User: I'd like to learn what makes a small protein fit its target, one mutation at a time. The target is sarcosine oxidase subunit gamma from Acuticoccus sediminis, possibly just one domain of it.
Target sequence: MDEPVKTMSTTVEALPARARFSLRATEADAAAAGEALAVPLGATIGEIAVAGDRRSLRLGPDEWVVVAPLEDAAPMAGAFAASGIAGSLVEISNREVSFAVSGPAAEDLLAHGCPRDLSRMAPGRGARTVFDGLSVVLWHVEDGFEVDVWRSYAPFLEALLTAAQRELAVTV
The binder is a 68-residue minibinder.
Starting binder sequence: VRFFFDDDDFDDDEEFRAFLQEMEDMAESGSMNLDEFEYFFDYAIRKFHRNEEKRQQLMELYNAFLRR

Backbone model:
Amino acid sequence: MDEPVKTMSTTVEALPARARFSLRATEADAAAAGEALAVPLGATIGEIAVAGDRRSLRLGPDEWVVVAPLEDAAPMAGAFAASGIAGSLVEISNREVSFAVSGPAAEDLLAHGCPRDLSRMAPGRGARTVFDGLSVVLWHVEDGFEVDVWRSYAPFLEALLTAAQRELAVTV
Amino acid sequence: VRFFFDDDDFDDDEEFRAFLQEMEDMAESGSMNLDEFEYFFDYAIRKFHRNEEKRQQLMELYNAFLRR
């Protein structure tokens, strides 16, 4: 065997604060909105798009979430306001927190609480879904997954992720 | 008080039946792609996940769609 011991290691880590926006715009305005925010907006629901340190995820027909460095929040809000686009950009940086879930068994950990078939959520995809009854936004990024939750629910999500992590270790 | 009546349960059941019918209609007509289907599935699972019977019906619908 190439591996003498199969490990189910995972890491669950709270991420530092970032700028976050909820963007509501029509399909027709999406390209202009992305240009104003200096980040592409994906045309496919579930698509993550990236430009430098900024990224977007299309959550629905007229909704994207945008994440950027904290220092970018004010200039992004200003640029969108100046664009004249008939939509809404709402800063939600302080309303949500994120956890990174990484390691070889990260998908198996998240499958413990997420009803989606995560094998179909390739890197570069994401969704607004659930984890053990909590509403979350799930991102499959290059280094694993990120799970976003309202700040008031963050202790519950952390406990649920940790419990899933512990249960996964027992099945090794 | 409103929380002591079954109005939310009744509305949820009627809403759920309408949702399932619409999903089946769009799937049969070919007017919905996988990304759209998964969006609507995620919407429904977020709303109805605490009802085990509805959750199971949603999972059956999802798995049936994936087999197409």
How does it sit?

Expert: Mostly through its second helix, with help from a loop and the third helix. The target's surface here is rich in arginine, and the binder meets it with acids: Asp35 pairs with the target's Arg125, Glu38 with Arg116 and Arg120, and Asp42 with Arg116, while also hydrogen-bonding to Thr129. Among these, Tyr39 rests on Ile45, Leu59, Gly60 and Pro61, Phe41 covers Pro115 and Arg116, and Arg46 lies along Arg128, Thr129 and Val130. From the third helix, Met59 reaches Pro115, Tyr62 reaches Arg116 and Asp117, and Leu66 reaches Arg120. Both the structures and the verdicts on binding are computed; none of this has been measured.

User: Start with the third helix. Tyr62 lies against the target's Arg116 and hydrogen-bonds to the backbone of Asp117. State how the Tyr62 to Ser substitution alters the interaction between the binder and the target.

Expert: The interaction is predicted to be greatly diminished, so the starting design remains the running best. The model no longer places the binder with confidence, so no new contacts can be read for Ser62. Serine keeps a hydroxyl but loses the aromatic ring, and that lost surface over Arg116 is a likely reason.

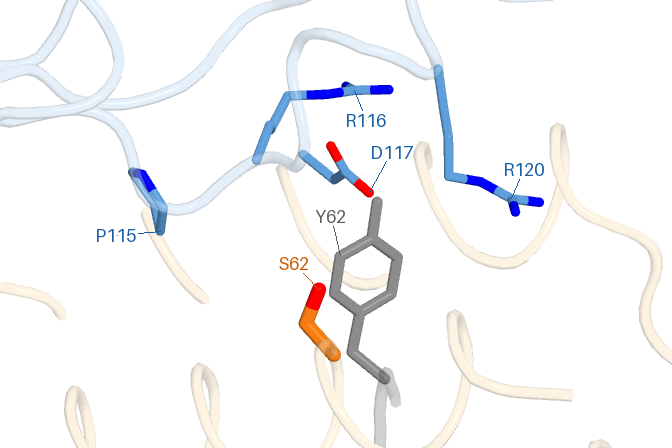
Tyr62 to Ser on the binder, with the old side chain in gray, the new one in orange and the target's Pro115, Arg116, Asp117 and Arg120 in blue. In every panel, a dashed line is a polar contact in that particular model; only those that persist from model to model count as bonds in the text.

User: I wonder if you could help me understand the effect of Tyr62 to Asn, at the same spot over Arg116 and Asp117, on how well the binder recognises the target.

Expert: Recognition is predicted to suffer badly, and the running best stays as it was. Again the predicted complex loses its definition, leaving no contacts to describe for Asn62. Asparagine can still hydrogen-bond, but it is small and has no ring, so polarity alone probably cannot replace tyrosine.

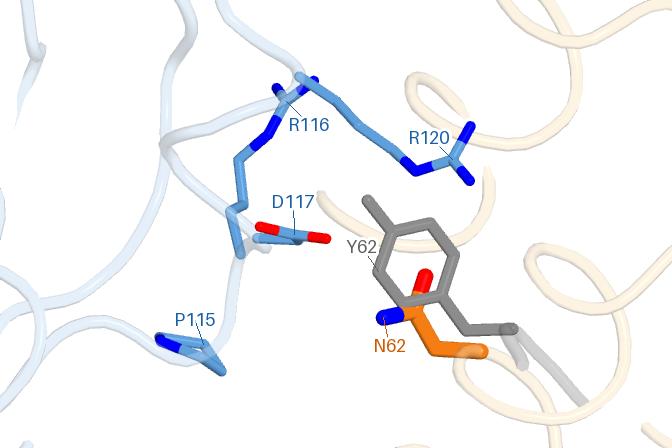
Tyr62 to Asn on the binder, shown with the target's Pro115, Arg116, Asp117 and Arg120.

User: Now a triple mutation: Glu38 to Asp, Arg46 to Lys and Tyr62 to Trp. Glu38 pairs with the target's Arg116 and Arg120, Arg46 lies on Arg128, Thr129 and Val130 with its charge close to that of Arg128, and Tyr62 has the contacts you described. Is this set likely to strengthen binding?

Expert: No, it probably weakens it, and by a wide margin. The running best is unchanged. None of the three new side chains has a dependable position in the model. The first two changes preserve charge and the third preserves aromaticity, yet the set fails, and this trial cannot say which member is to blame. One possibility is that tryptophan, being larger, does not fit where tyrosine did.

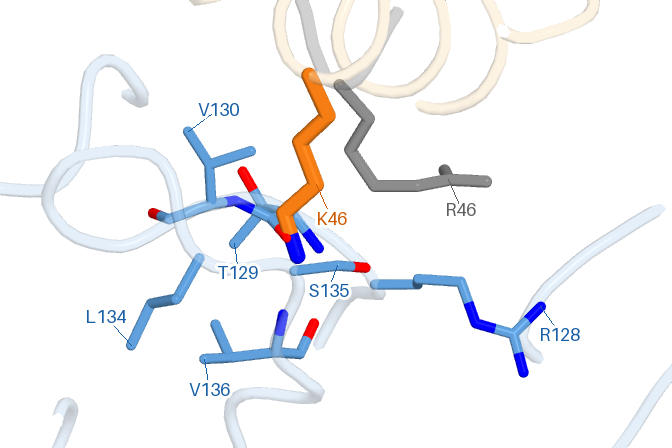
Arg46 to Lys, one of the three mutations, laid onto the earlier design's pose beside the target's Arg128, Thr129, Val130, Leu134, Ser135 and Val136.

User: Ile45, on the second helix, touches the target's Pro115. State how the Ile45 to Gln substitution alters the interaction between the binder and the target.

Expert: The interaction is predicted to be enhanced, and the Gln45 design becomes the running best. Gln45 still touches Pro115 and now reaches Val130 too. Nearby, Arg46 no longer has its charge crowded against that of Arg128. The longer side chain probably helps by covering more of the target.

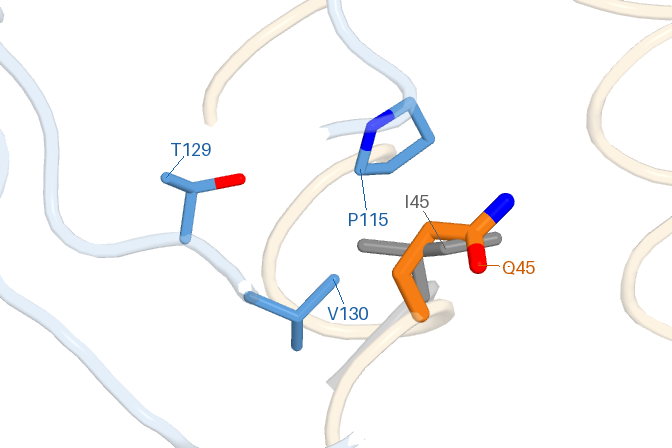
Ile45 to Gln on the binder, shown with the target's Pro115, Thr129 and Val130.

User: In this new running best, Glu38 lies on Arg116 and forms a salt bridge with it. I wonder if you could help me understand the effect of Glu38 to Asn on how well the binder recognises the target.

Expert: Recognition is predicted to suffer, plainly though not drastically, so Glu38 stays. The model gives Asn38 no reliable placement. Asparagine is neutral, so losing the attraction to Arg116 is the likely cost.

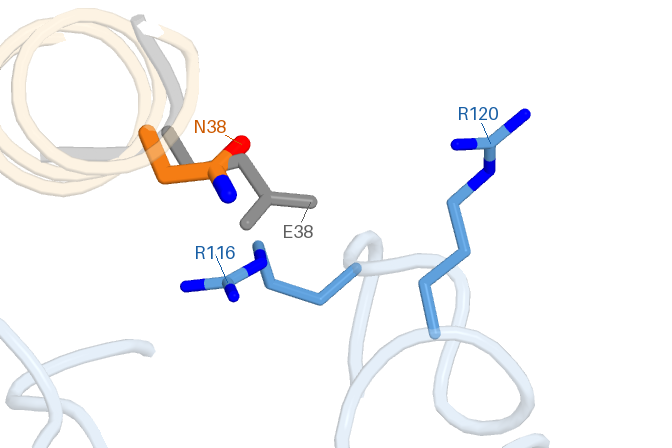
Glu38 to Asn on the binder, shown with the target's Arg116 and Arg120.

User: Back to Tyr62, still on Arg116 and Asp117 with its hydrogen bond to the Asp117 backbone. Is Tyr62 to Glu likely to strengthen binding?

Expert: No, it probably weakens it severely, and the running best is kept. No trustworthy contacts remain for Glu62. An acid might seem welcome beside Arg116, but it also brings negative charge near Asp117 and gives up the ring, which may be why it fails.

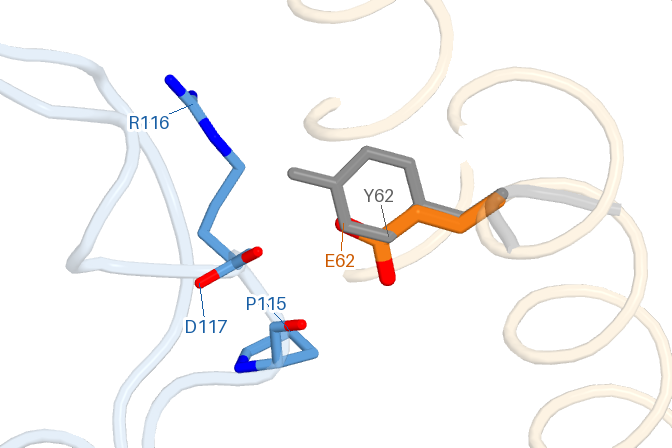
Tyr62 to Glu, laid onto the earlier design's pose beside the target's Pro115, Arg116 and Asp117.

User: Asp35 touches the target's Thr44 and forms a salt bridge with Arg125. State how the Asp35 to Val substitution alters the interaction between the binder and the target.

Expert: The interaction is predicted to be greatly diminished, and Asp35 remains in the running best. Val35 has no confidently modelled contacts. Valine cannot pair with Arg125, so an arginine probably goes unanswered.

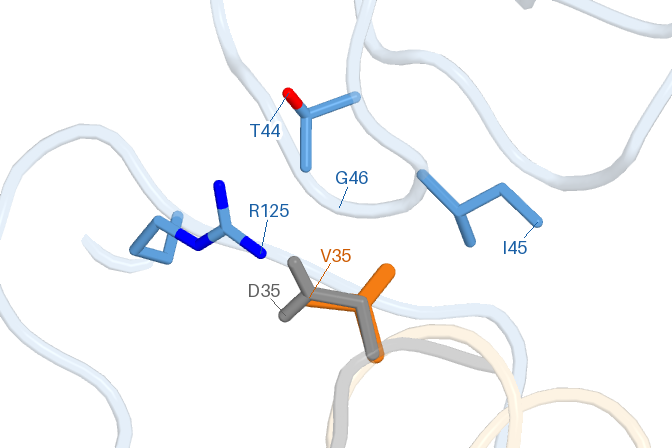
Asp35 to Val, laid onto the earlier design's pose beside the target's Thr44, Ile45, Gly46 and Arg125.

User: Next door, Leu34 only just reaches the target's Arg120. I wonder if you could help me understand the effect of Leu34 to Phe on how well the binder recognises the target.

Expert: Recognition looks essentially the same in the prediction, so the running best keeps Leu34. Phe34 does rest more fully on Arg120, but the extra contact brings no predicted gain. Perhaps a larger nonpolar group offers a charged arginine little that leucine did not.

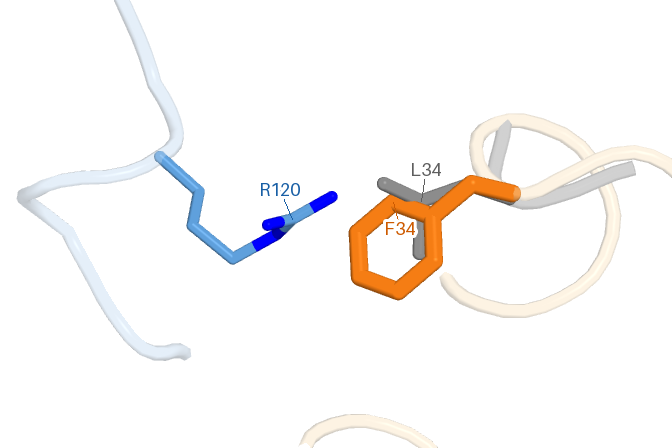
Leu34 to Phe on the binder, shown with the target's Arg120.

User: His49, in the loop after the second helix, grazes the target's Gly133. Is His49 to Trp likely to strengthen binding?

Expert: Yes, likely. The Trp49 design is the new running best. Trp49 lies across Val130, Asp132 and Gly133, where histidine made only a glancing contact. Its large aromatic surface probably suits this part of the target.

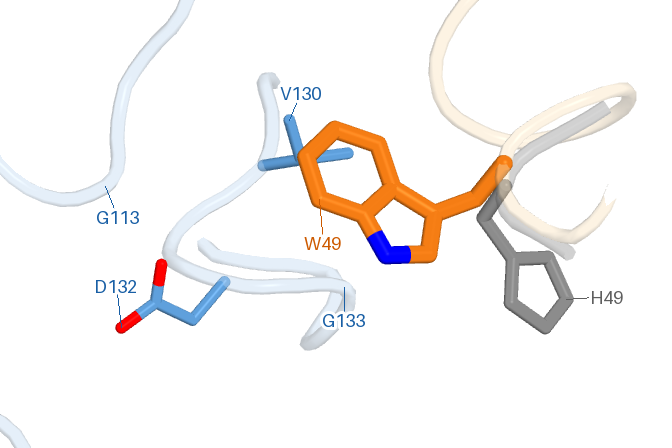
His49 to Trp on the binder, shown with the target's Gly113, Val130, Asp132 and Gly133.

User: Tyr62 once more, with its contacts to Arg116 and Asp117 intact. State how the Tyr62 to Leu substitution alters the interaction between the binder and the target.

Expert: The interaction is predicted to be greatly diminished, so Tyr62 stays in the running best. The model settles on no clear contacts for Leu62. Leucine is nonpolar and cannot make the hydrogen bond to the Asp117 backbone, so greasy bulk alone seems not to be enough.

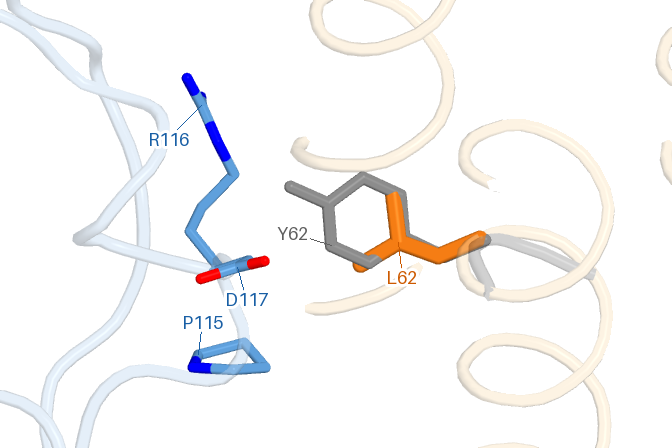
Tyr62 to Leu, laid onto the earlier design's pose beside the target's Pro115, Arg116 and Asp117.

User: Another triple: Leu34 to Glu, Gln45 to Met and Lys54 to Tyr. Leu34 barely meets Arg120, Gln45 sits on Pro115, and Lys54, on the third helix, has no lasting contact with the target. I wonder if you could help me understand the effect of this set on how well the binder recognises the target.

Expert: Recognition is predicted to improve, and all three mutations enter the running best. Glu34 now forms a salt bridge with Arg120, Met45 still covers Pro115, and Tyr54 remains clear of the target. The new charge pairing is a plausible contributor, but the three came together, so the gain cannot be assigned to any one.

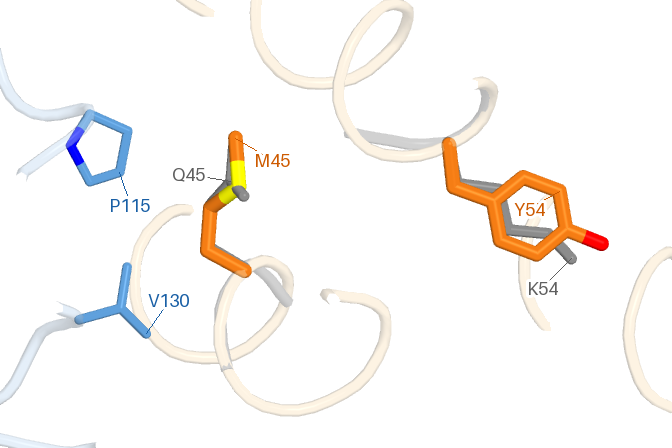
Gln45 to Met and Lys54 to Tyr, two of the three mutations, shown with the target's Pro115 and Val130.

User: Glu36 makes only slight contact with the target's Ile45. Is Glu36 to Asp likely to strengthen binding?

Expert: No, it probably weakens it, and the running best retains Glu36. Asp36 makes the same slight contact with Ile45, and the charge is unchanged, so the contacts do not explain the loss.

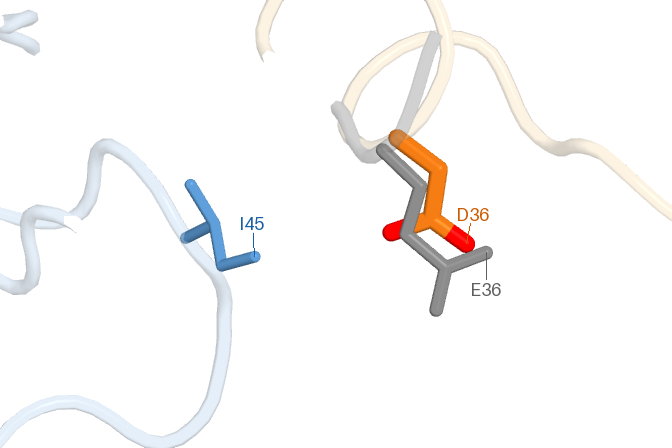
Glu36 to Asp on the binder, shown with the target's Ile45.

User: Asp42 lies on the target's Arg116, Arg128 and Thr129, with a salt bridge to Arg116 and a hydrogen bond to Thr129. State how the Asp42 to Ser substitution alters the interaction between the binder and the target.

Expert: The interaction is predicted to be greatly diminished, and Asp42 stays in the running best. Ser42 cannot be placed with confidence. Serine is polar but uncharged, so the missing attraction to Arg116 is the likeliest reason.

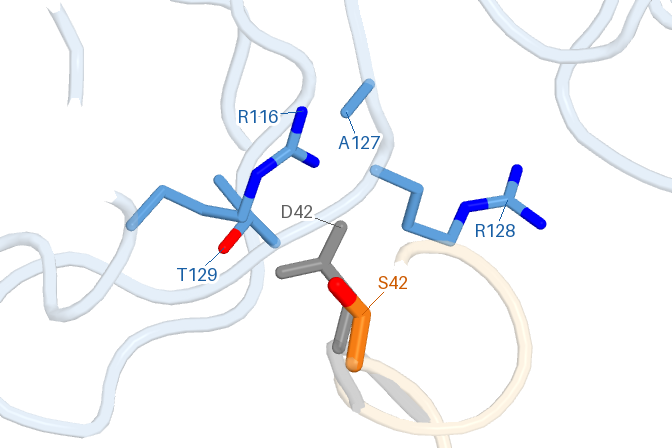
Asp42 to Ser, laid onto the earlier design's pose beside the target's Arg116, Ala127, Arg128 and Thr129.

User: Glu38 to Asn has been tried before, but the running best now carries Glu34, Met45, Trp49 and Tyr54. Here Glu38 pairs with both Arg116 and Arg120. I wonder if you could help me understand the effect of Glu38 to Asn on how well the binder recognises the target this time.

Expert: Recognition is predicted to improve, the reverse of the earlier trial, and Asn38 joins the running best. Asn38 rests on Arg116 without a salt bridge. Perhaps Glu34, already paired with Arg120, makes a second acid less necessary, though other residues have changed since the earlier trial too.

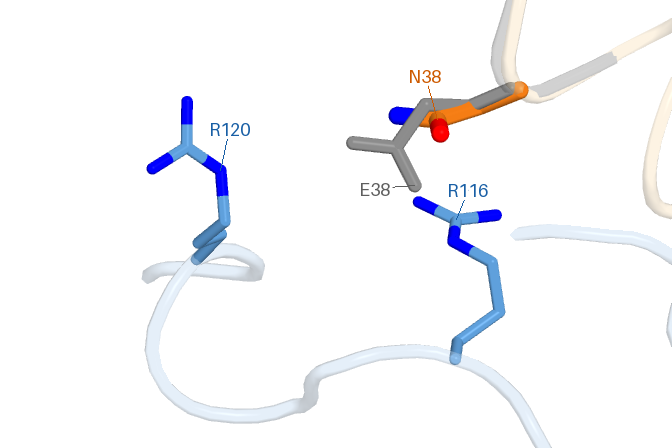
Glu38 to Asn on the later background, shown with the target's Arg116 and Arg120.

User: Asn63, on the third helix, has no steady contact with the target. Is Asn63 to His likely to strengthen binding?

Expert: No, probably neutral. The running best keeps Asn63. His63 finds no steady contact either, which fits the lack of any predicted effect.

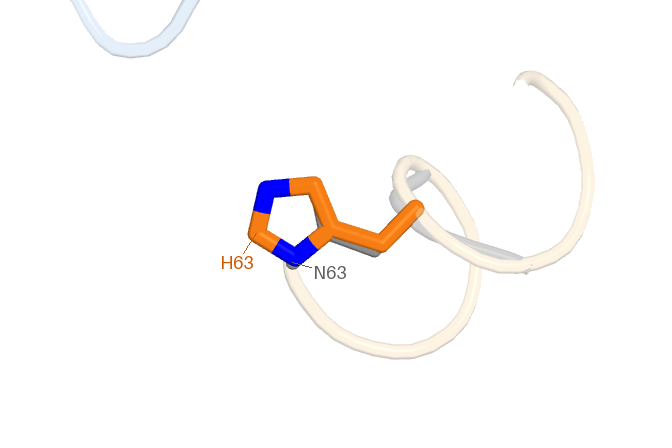
Asn63 to His on the binder, with no target residue close enough to be drawn.

User: Arg46 now hydrogen-bonds to the backbone of Arg128 and lies on Arg128, Thr129, Val130 and Ser135. State how the Arg46 to Ile substitution alters the interaction between the binder and the target.

Expert: The prediction leaves the interaction essentially unaltered, so Arg46 stays. Ile46 still covers Arg128, Thr129 and Val130 but loses the hydrogen bond and Ser135. Removing a positive charge from beside Arg128 may offset those losses.

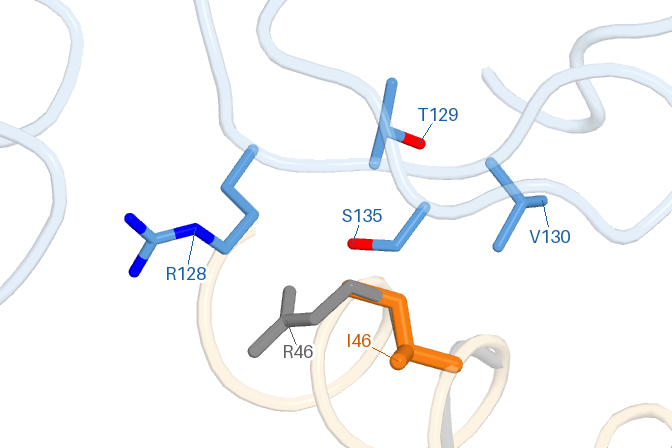
Arg46 to Ile on the binder, shown with the target's Arg128, Thr129, Val130 and Ser135.

User: Which design stands as the overall best?

Expert: The one carrying Glu34, Asn38, Met45, Trp49 and Tyr54, predicted to bind far better than the start.
Final binder sequence: VRFFFDDDDFDDDEEFRAFLQEMEDMAESGSMNEDEFNYFFDYAMRKFWRNEEYRQQLMELYNAFLRR

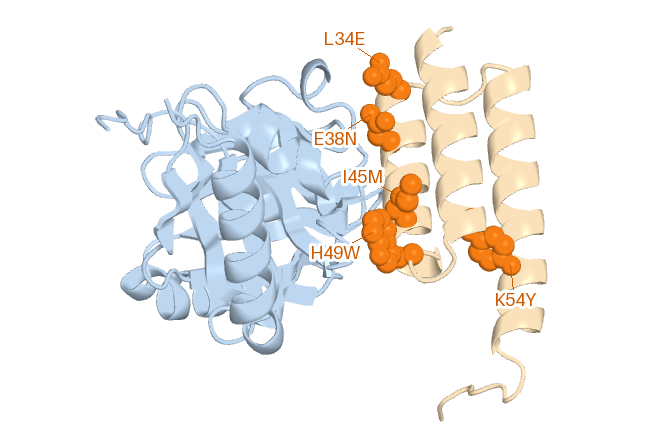
The whole final complex, with the target in pale blue, the binder in pale orange and the side chains that differ from the start as orange spheres.

User: So what does this target want from a binder?

Expert: The predictions favor acids placed against its arginines, with broad side chains between them. Asp35 facing Arg125 and Asp42 facing Arg116 and Thr129 look essential, since the one neutral replacement tried at each costs a great deal. Position 34 tolerates leucine or phenylalanine equally, while glutamate there pairs with Arg120 and arrived as part of a helpful set. Position 38 depends on its surroundings: asparagine hurts in one background and helps in a later one.

Position 62 wants tyrosine, ring and hydrogen bond together. Serine, asparagine, glutamate and leucine each lose heavily there, and tryptophan was tried only within a failing set. Position 49 favors a wide aromatic, tryptophan, over Val130, Asp132 and Gly133. Position 45 favors a long side chain over Pro115: glutamine beats isoleucine, and methionine came in with the helpful set. Position 46 accepts arginine or isoleucine about equally. Tyr39, Phe41 and Leu66 also hold contacts in the final model, but were never varied.

What to avoid is leaving Arg125 or Arg116 without its acid, or trimming Tyr62. Even a slight contact deserves care, as Glu36 shows: shortening it to aspartate is predicted to hurt, for reasons the contacts do not reveal.